The target is a bacterial protein containing a HicB-like antitoxin domain, from a toxin-antitoxin system.

Target sequence: MKDLSKYPFEIRPLSKKEGGGYMISFTDFSECISDGETIAEAIENGMDALQETIAALESLNMPVPEPDSGGSHSGKFIQRVPKSIHARLVMRAKQEDVSMNSLVLSILAESLGKREKV

Starting 91-residue minibinder: DKDKLEKLLKRSFKFLKRLVRKADLDDDEKDEIIEALEKVFEKLSRKLERAKSGDLQRVVFRLFSFKIIVVSAVLGGNGDGSLLPFLERNV

This is the structural model for those sequences.
């Protein structure tokens, strides 16, 4: 049984445009995100989400990141791309005022969604 | 196995809908986005119900990727209007 208290988390307030309240994220899991109207609620919801995420990964024999690992099994990979592709990504990220990582994630997830449509 | 994934799926979509509802977006736009989210949830839930044990990892990865994209779009204010078209392509 994993000790949930050993996983670090970050809490940030959500702006008025974002709907207010607080968002919690776990640095070892890129996708384990939750929110609450108070800090206490955000932590409670986050710990529940963390427990469910770990339980799901364990039930599938998928690696569970160790605390303070930086998400060694969080879906990180290294990809070499042609220089022309890299340049396009840099330009698009600047135009959209987002990080390179956020842009690439959006593209990959959209593409994967299309492949499952028949 | 499927019970744990179904629980995670339900929690994730409940969270996504809550995030959309409280965001500073037009009410009609919120309604359309939430309706689209519900359709994607139904599709993923059906895939989960019919998936063989070897397919369950792919369902998890799809959920994780989908969640990150939706959160990023909603918190970014959906300024380019890309969220609804993205959701509709995933229905």
């Amino acid at each position: 049984m994993k000790d949930l208290s050993k996983y670090p988390f970050e809490i940030r307030p959500l702006s008025k445009k974002e709907g207010g309240g607080y968002m919690i994220s776990f640095t070892d899991f890129s996708e384990c995100i939750s929110d609450g109207e108070t800090i206490a609620e955000a932590i409670e919801n986050g710990m529940d989400a963390l427990q469910e995420t770990i339980a799901a990964l364990e039930s599938l024999n998928m690696p569970v990141p160790e605390p303070d690992s930086g998400g060694s099994h969080s879906g990180k990979f290294i990809q070499r791309v042609p220089k022309s592709i890299h340049a396009r990504l840099v330009m698009r990220a600047k135009q959209e005022d987002v990080s390179m990582n956020s842009l690439v994630l959006s593209i990959l997830a959209e593409s994967l969604g299309k492949r499952e449509k028949v | 196995d499927k019970d744990k994934l179904e629980k995670l799926l339900k929690r994730s979509f409940k969270f996504l809908k809550r995030l959309v509802r409280k965001a500073d977006l037009d009410d009609d736009e919120k309604d359309e986005i939430i309706e689209a989210l519900e359709k994607v949830f139904e599709k993923l839930s059906r895939k989960l119900e019919r998936a063989k044990s070897g397919d369950l990892q792919r369902v998890v990865f799809r959920l994780f990727s989908f969640k990150i994209i939706v959160v990023s779009a909603v918190l970014g204010g959906n300024g380019d209007g890309s969220l609804l078209p993205f959701l509709e392509r995933n229905v």

The site spans a target helix carrying Glu52, Ala56 and Leu60, a strand running from Ile33 to Asp35, and nearby loops. The binder meets it mainly through helices 1 and 3. All structures and binding outcomes here come from computation, and none is measured. Each candidate mutates the parent, the best design so far, and is compared with it.

## Candidate 1: D1E

D1E leaves predicted affinity about the same, and the parent stays. At the binder's N-terminus, Asp1 only grazes target Ser59, while the longer Glu1 reaches both Ser59 and Leu60. The binder also moves, and its Lys67 gains a salt bridge to target Glu31, without a net benefit.

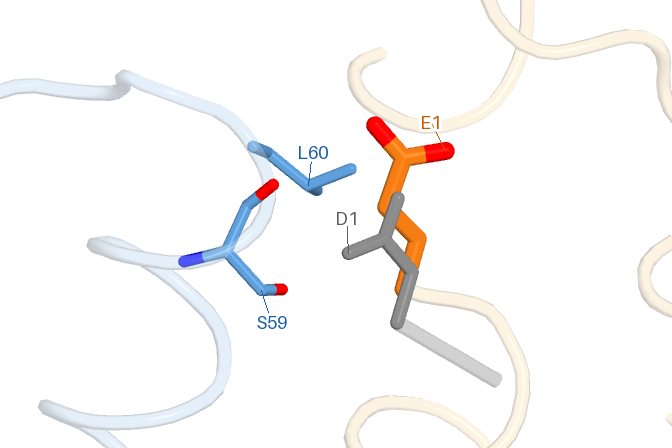
D1E beside target Ser59 and Leu60, with the old side chain gray, the new one orange and target residues blue. Dashes in these pictures mark polar contacts in a single prediction; a bond that most other predictions lack is treated as absent in the text.

## Candidate 2: F15Y

With F15Y in helix 1, the binder is far less likely to bind, by the model, and the mutation is dropped. Both rings lie against target Ile33, Ser34 and Asp35, though the binder settles differently. The added hydroxyl may be costly to bury against this strand without a hydrogen-bond partner.

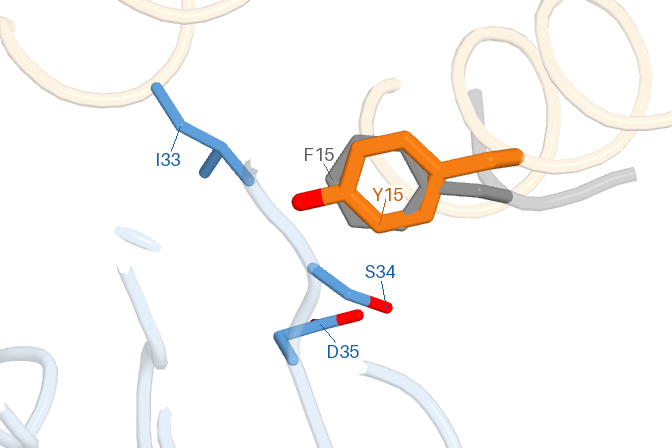
F15Y with target Ile33, Ser34 and Asp35.

## Candidate 3: R11S

R11S outperforms the starting design in silico and becomes the parent. In helix 1, Arg11 touches target Ala49 and forms salt bridges with Asp48 and Glu52. Ser11 trades these for a hydrogen bond to Glu52, and binder Leu8 now reaches target Ala56. A small side chain may let the helix seat better, outweighing the lost charge pairs.

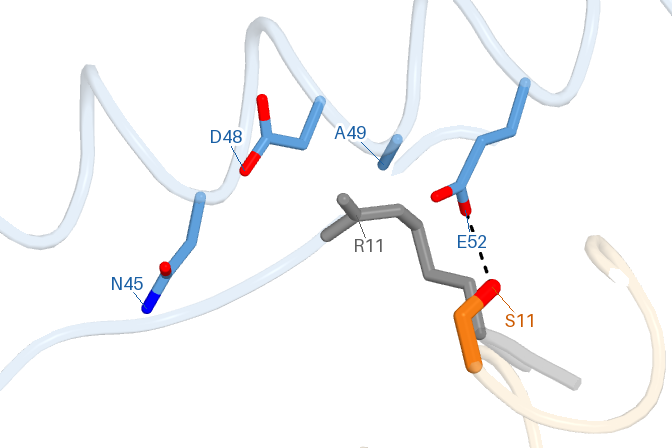
R11S with target Asn45, Asp48, Ala49 and Glu52.

## Candidate 4: K4H and R18Y

Together, K4H and R18Y are expected to reduce affinity sharply, so neither is kept. In the parent's helix 1, Lys4 rests against target Ala55, Ala56 and Ser59, and Arg18 pairs with target Asp35. The candidate cannot be placed reliably. Tyrosine cannot supply that salt bridge, but either mutation could be responsible.

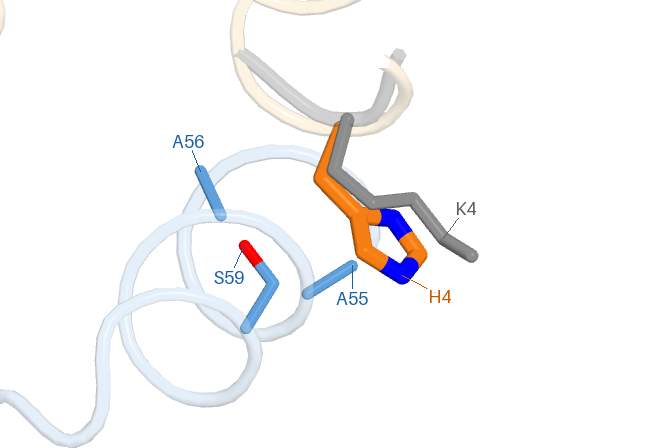
K4H, laid onto the parent's pose, with target Ala55, Ala56 and Ser59.

## Candidate 5: Q57T and K67P

The helix 3 pair Q57T and K67P underperforms badly in silico and is discarded. Binder Gln57 normally contacts target Met62, and Lys67 hydrogen-bonds to the backbone of target Glu31. No dependable binding arrangement emerges. Proline removes the donor and may distort the helix, although its effect is not separated from the threonine's.

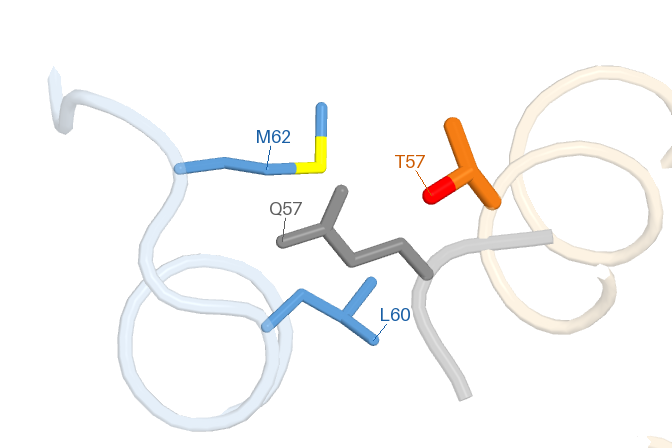
Q57T with target Leu60 and Met62.

## Candidate 6: I34E and S65D

I34E with S65D is about as likely to bind as the parent, by the model, and is not adopted. Binder position 34, in helix 2, makes no consistent target contact with either side chain. In helix 3, Ser65 has none either, and Asp65 merely brushes target Asn101, so both new charges seem peripheral.

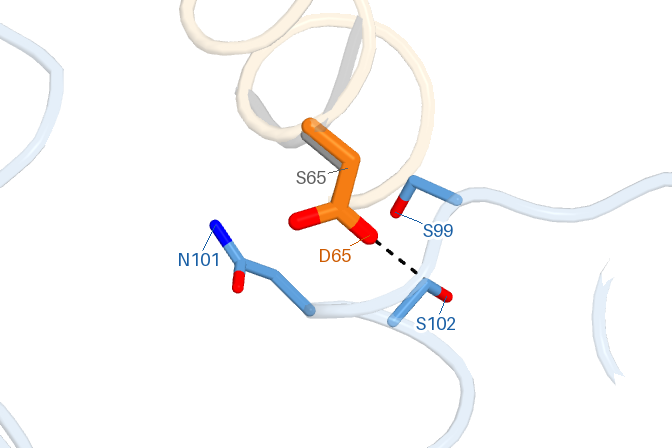
S65D, with the parent laid onto the new pose, near target Ser99, Asn101 and Ser102.

## Candidate 7: K4F and K22L

Combining K4F and K22L in helix 1 is expected to reduce affinity greatly, and the parent stands. Binder Lys22 touches target Gly19, hydrogen-bonds to the Gly20 backbone and bridges to Asp35 and Glu37. Leucine can make none of those polar bonds, while Phe4 brings bulk where Lys4 meets target Ala55, Ala56 and Ser59. With no reliable pose, the cause remains unresolved.

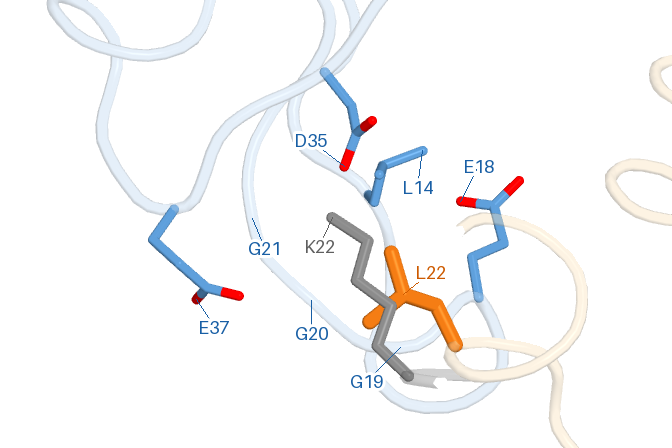
K22L with target Leu14, Glu18, Gly19, Gly20, Gly21, Asp35 and Glu37.

## Candidate 8: L5N and L75R

L5N plus L75R makes binding much less likely, by the model, and is set aside. In helix 1, Leu5 lightly touches target Ala56 and Leu60, whereas Asn5 meets Leu60 and hydrogen-bonds to Ser59. In helix 3, Leu75 lies against target Glu18 and Met23, but Arg75 sits near target Arg12, where repulsion is plausible. The binder also shifts, and its Phe61 loses target Met62, so several changes may contribute.

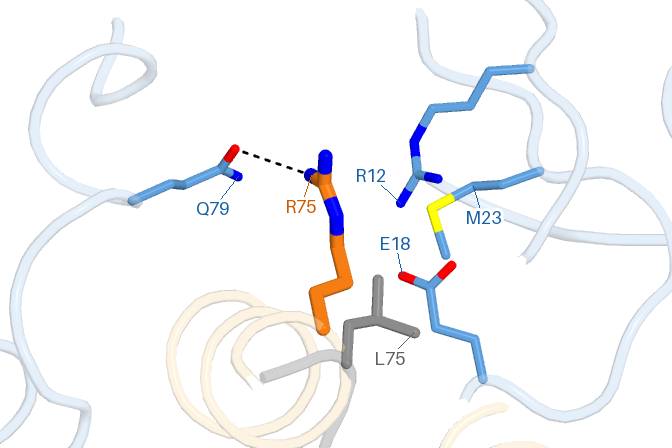
L75R, with the parent laid onto the new pose, near target Arg12, Glu18, Met23 and Gln79.

## Candidate 9: K67R

K67R underperforms the parent in silico and is not retained. In helix 3, Arg67 preserves the lysine's hydrogen bond to the backbone of target Glu31 and adds one to that of Ile33. The binder moves as well, perhaps to accommodate the larger group, but the contacts alone do not explain the decline.

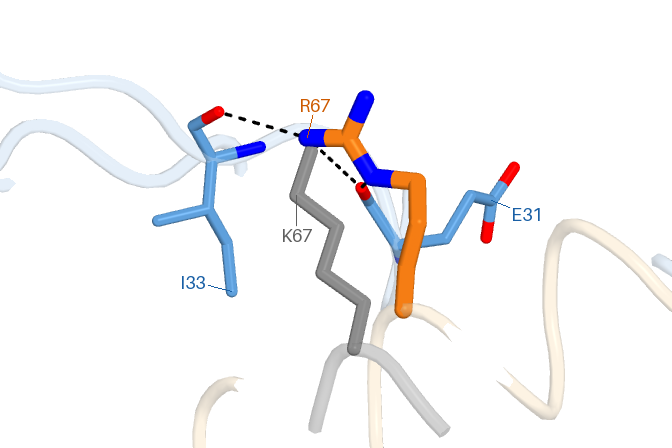
K67R with target Glu31 and Ile33.

## Candidate 10: L8N and R18F

Pairing L8N with R18F is expected to reduce affinity severely, and both are dropped. The parent's Leu8 nestles against target Glu52, Thr53 and Ala56, and its Arg18 bridges to target Asp35. The mutations remove a nonpolar surface and a charge from helix 1 at once, and either loss could explain why the predicted placement becomes uncertain.

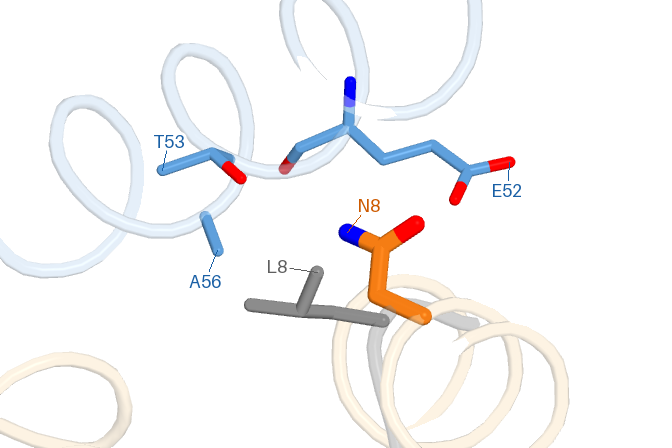
L8N, laid onto the parent's pose, with target Glu52, Thr53 and Ala56.

## Candidate 11: F15Y

F15Y, now on the Ser11 parent, underperforms by a wide margin in silico and is rejected. The ring still covers target Ile33, Ser34 and Asp35, this time without a notable movement of the binder. The same result in two backgrounds suggests that this spot tolerates the hydroxyl poorly.

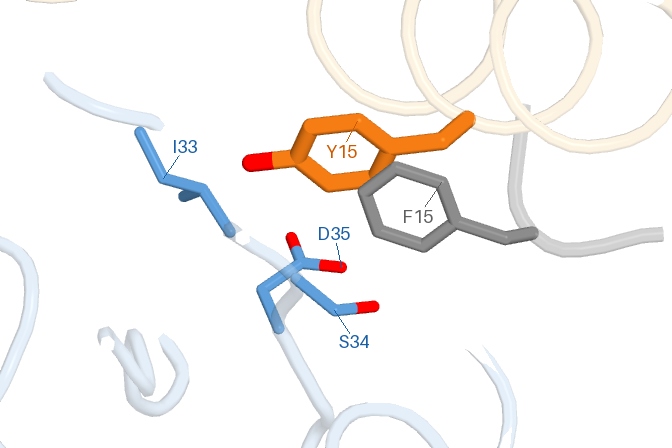
F15Y with target Ile33, Ser34 and Asp35.

## Candidate 12: D1E and L75I

With D1E and L75I, the design is less likely to bind, by the model, so the parent remains. Binder Glu1 again reaches target Ser59 and Leu60. Ile75 keeps target Met23 but exchanges Glu18 for Leu14, and binder Leu19 gains target Asp35. Since D1E was neutral on the starting design, isoleucine's branching is the likelier cause, though it is not tested alone.

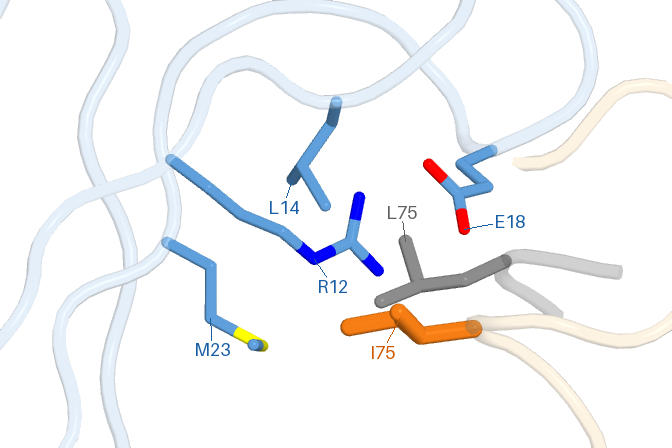
L75I with target Arg12, Leu14, Glu18 and Met23.

## Candidate 13: R58E

R58E performs on a par with the parent in silico and is not carried forward. Arg58, in helix 3, has no lasting target contact, while Glu58 meets target Gly113 in an altered pose. Binder Leu75 and Phe86 also pick up target Leu14 and Ser106, respectively, with no evident gain.

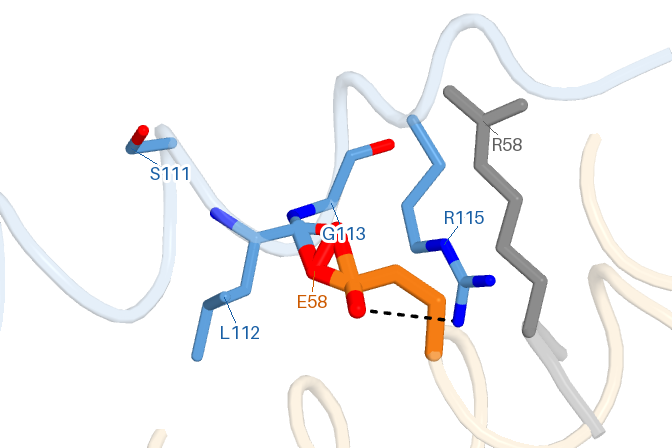
R58E with target Ser111, Leu112, Gly113 and Arg115.

## Candidate 14: K4P

K4P is expected to enhance affinity and gives the new parent. Binder Pro4 retains lysine's contacts with target Ala55 and Ser59 but gives up Ala56. Proline is often tolerated in a helix's first turn, and its compact, rigid ring may suit these small target residues. That would fit the results with the larger His4 and Phe4, although both came with other mutations.

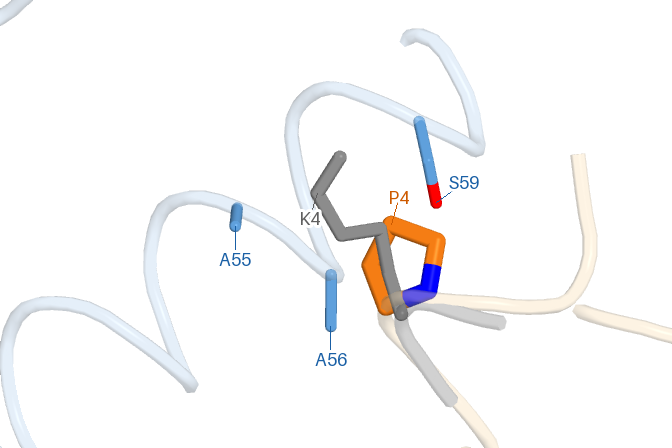
K4P with target Ala55, Ala56 and Ser59.

## Candidate 15: A23R and F64H

A23R with F64H underperforms in silico, and neither is kept. In the binder loop, Ala23 skims target Lys17, Glu18 and Gly19, while Arg23 contacts the first two and hydrogen-bonds to the Lys17 backbone. In helix 3, Phe64 touches target Glu31 and Leu57, but His64 keeps only Glu31. Binder Leu8 also loses target Thr53. Weaker nonpolar packing may outweigh the new bond, but the mutations are not separated.

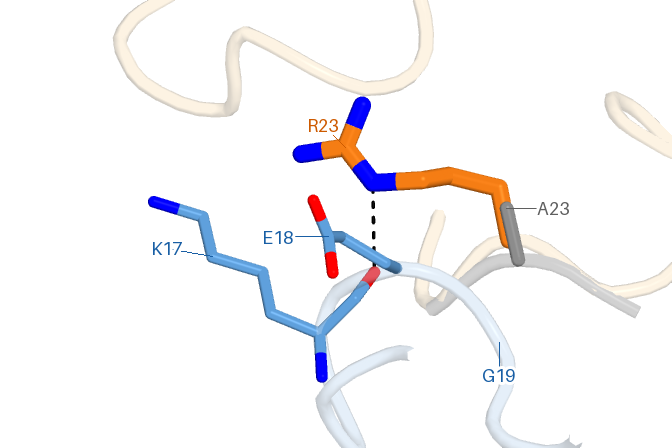
A23R with target Lys17, Glu18 and Gly19.

## Candidate 16: D1S and D24Q

D1S and D24Q together make binding more likely, by the model, and both enter the parent. Binder Ser1, like Asp1, hardly meets target Ser59. In the loop after helix 1, Gln24 preserves aspartate's contact and backbone-to-backbone hydrogen bond with target Lys17 and also reaches Lys16. That extra reach may help, as may removing two negative charges near a site rich in acidic residues, but neither mutation can be credited alone.

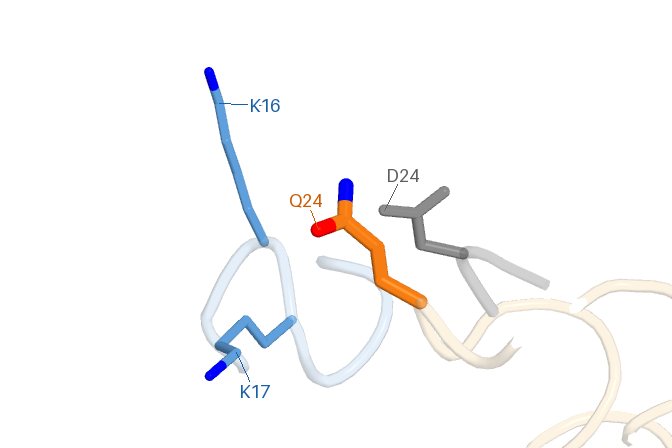
D24Q with target Lys16 and Lys17.

## Candidate 17: L56Y and F61M

L56Y plus F61M leaves expected affinity essentially unchanged, so the parent is retained. In helix 3, Tyr56 takes over leucine's contact with target Leu60, and Met61 takes over phenylalanine's with target Met62. This patch appears to accept more than one shape of largely nonpolar side chain.

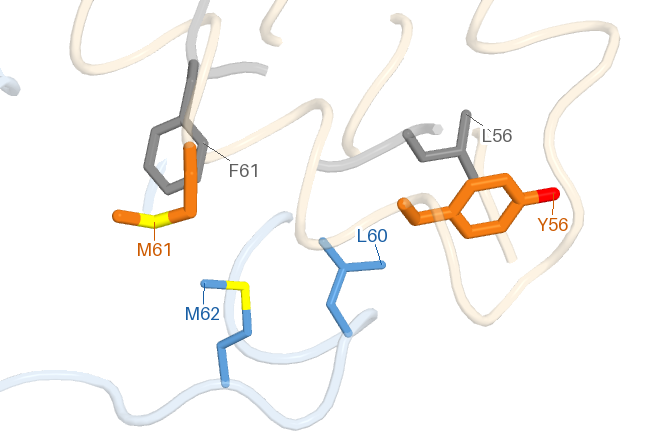
L56Y and F61M with target Leu60 and Met62.

## Candidate 18: L5Y and R18K

The combination of L5Y and R18K heavily underperforms in silico and is discarded. Binder Tyr5 keeps leucine's contacts with target Ala56 and Leu60 and adds hydrogen bonds to the Ser59 and Leu60 backbones. Lys18 preserves the salt bridge to target Asp35. However, the binder moves and its Leu8 loses target Thr53 and Ala56. The larger ring may displace helix 1, though the shorter lysine could also contribute.

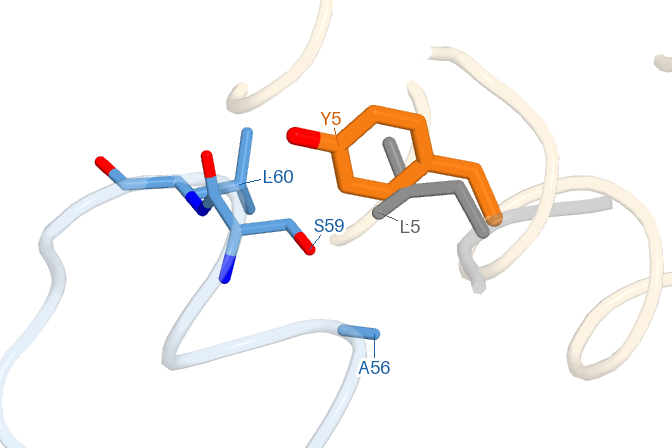
L5Y with target Ala56, Ser59 and Leu60.

## Candidate 19: S11Y

S11Y is expected to reduce affinity and is not adopted. Binder Tyr11 gives up serine's hydrogen bond to target Glu52, instead bonding to the Asn45 backbone and lying against Asp48 and Ala49. Serine thus outperforms both arginine and tyrosine in silico, suggesting that a small polar residue fits best here.

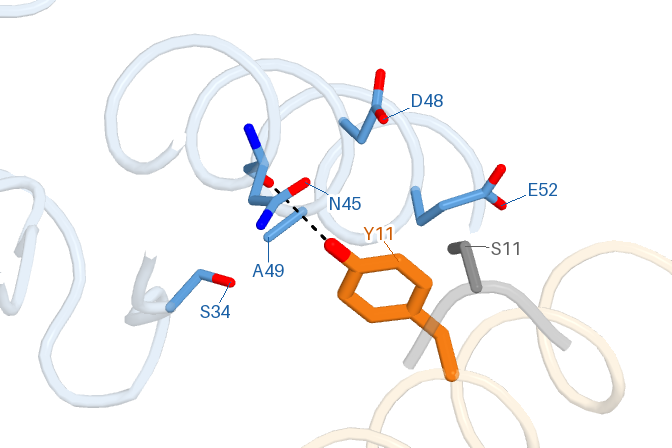
S11Y with target Ser34, Asn45, Asp48, Ala49 and Glu52.

## The resulting design

The best design overall is candidate 16, which carries D1S, K4P, R11S and D24Q. It is far more likely to bind than the starting design, by the model, and its interface is predicted with confidence.

Final sequence: SKDPLEKLLKSSFKFLKRLVRKAQLDDDEKDEIIEALEKVFEKLSRKLERAKSGDLQRVVFRLFSFKIIVVSAVLGGNGDGSLLPFLERNV

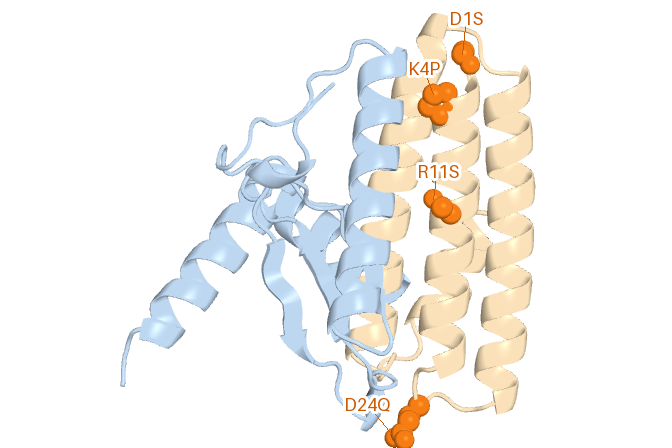
The final complex, with the target pale blue, the binder pale orange and side chains that differ from the start as orange spheres.

## What this target wants

Along binder helix 1, the predictions favor compact Pro4 against target Ala55 and Ser59, leucines at 5 and 8 around target Ala56, and small, polar Ser11 bonding to target Glu52. Phe15 against the target strand is the clearest preference. Arg18 and Lys22 supply positive charge to target Asp35, with Lys22 also reaching Glu37, and Gln24 meets target Lys16 and Lys17. Support for positions 5, 8, 18, 22 and 24 comes only from paired mutations.

On helix 3, the predictions favor largely nonpolar side chains at 56, 60 and 61 over target Leu60 and Met62, Phe64 against target Leu57, and Leu75 beside target Met23. Ile68 covers target Ser30 and Glu31, though it is never varied, and Lys67 bonds to the Glu31 backbone.

The predictions argue against tyrosine at binder position 15, large side chains at 11 and arginine at 67, and more tentatively against proline within helix 3 or positive charge near target Arg12. Extra hydrogen bonds and peripheral contacts repeatedly bring no predicted gain, so preserving the close fit of helix 1 appears to matter more than adding them.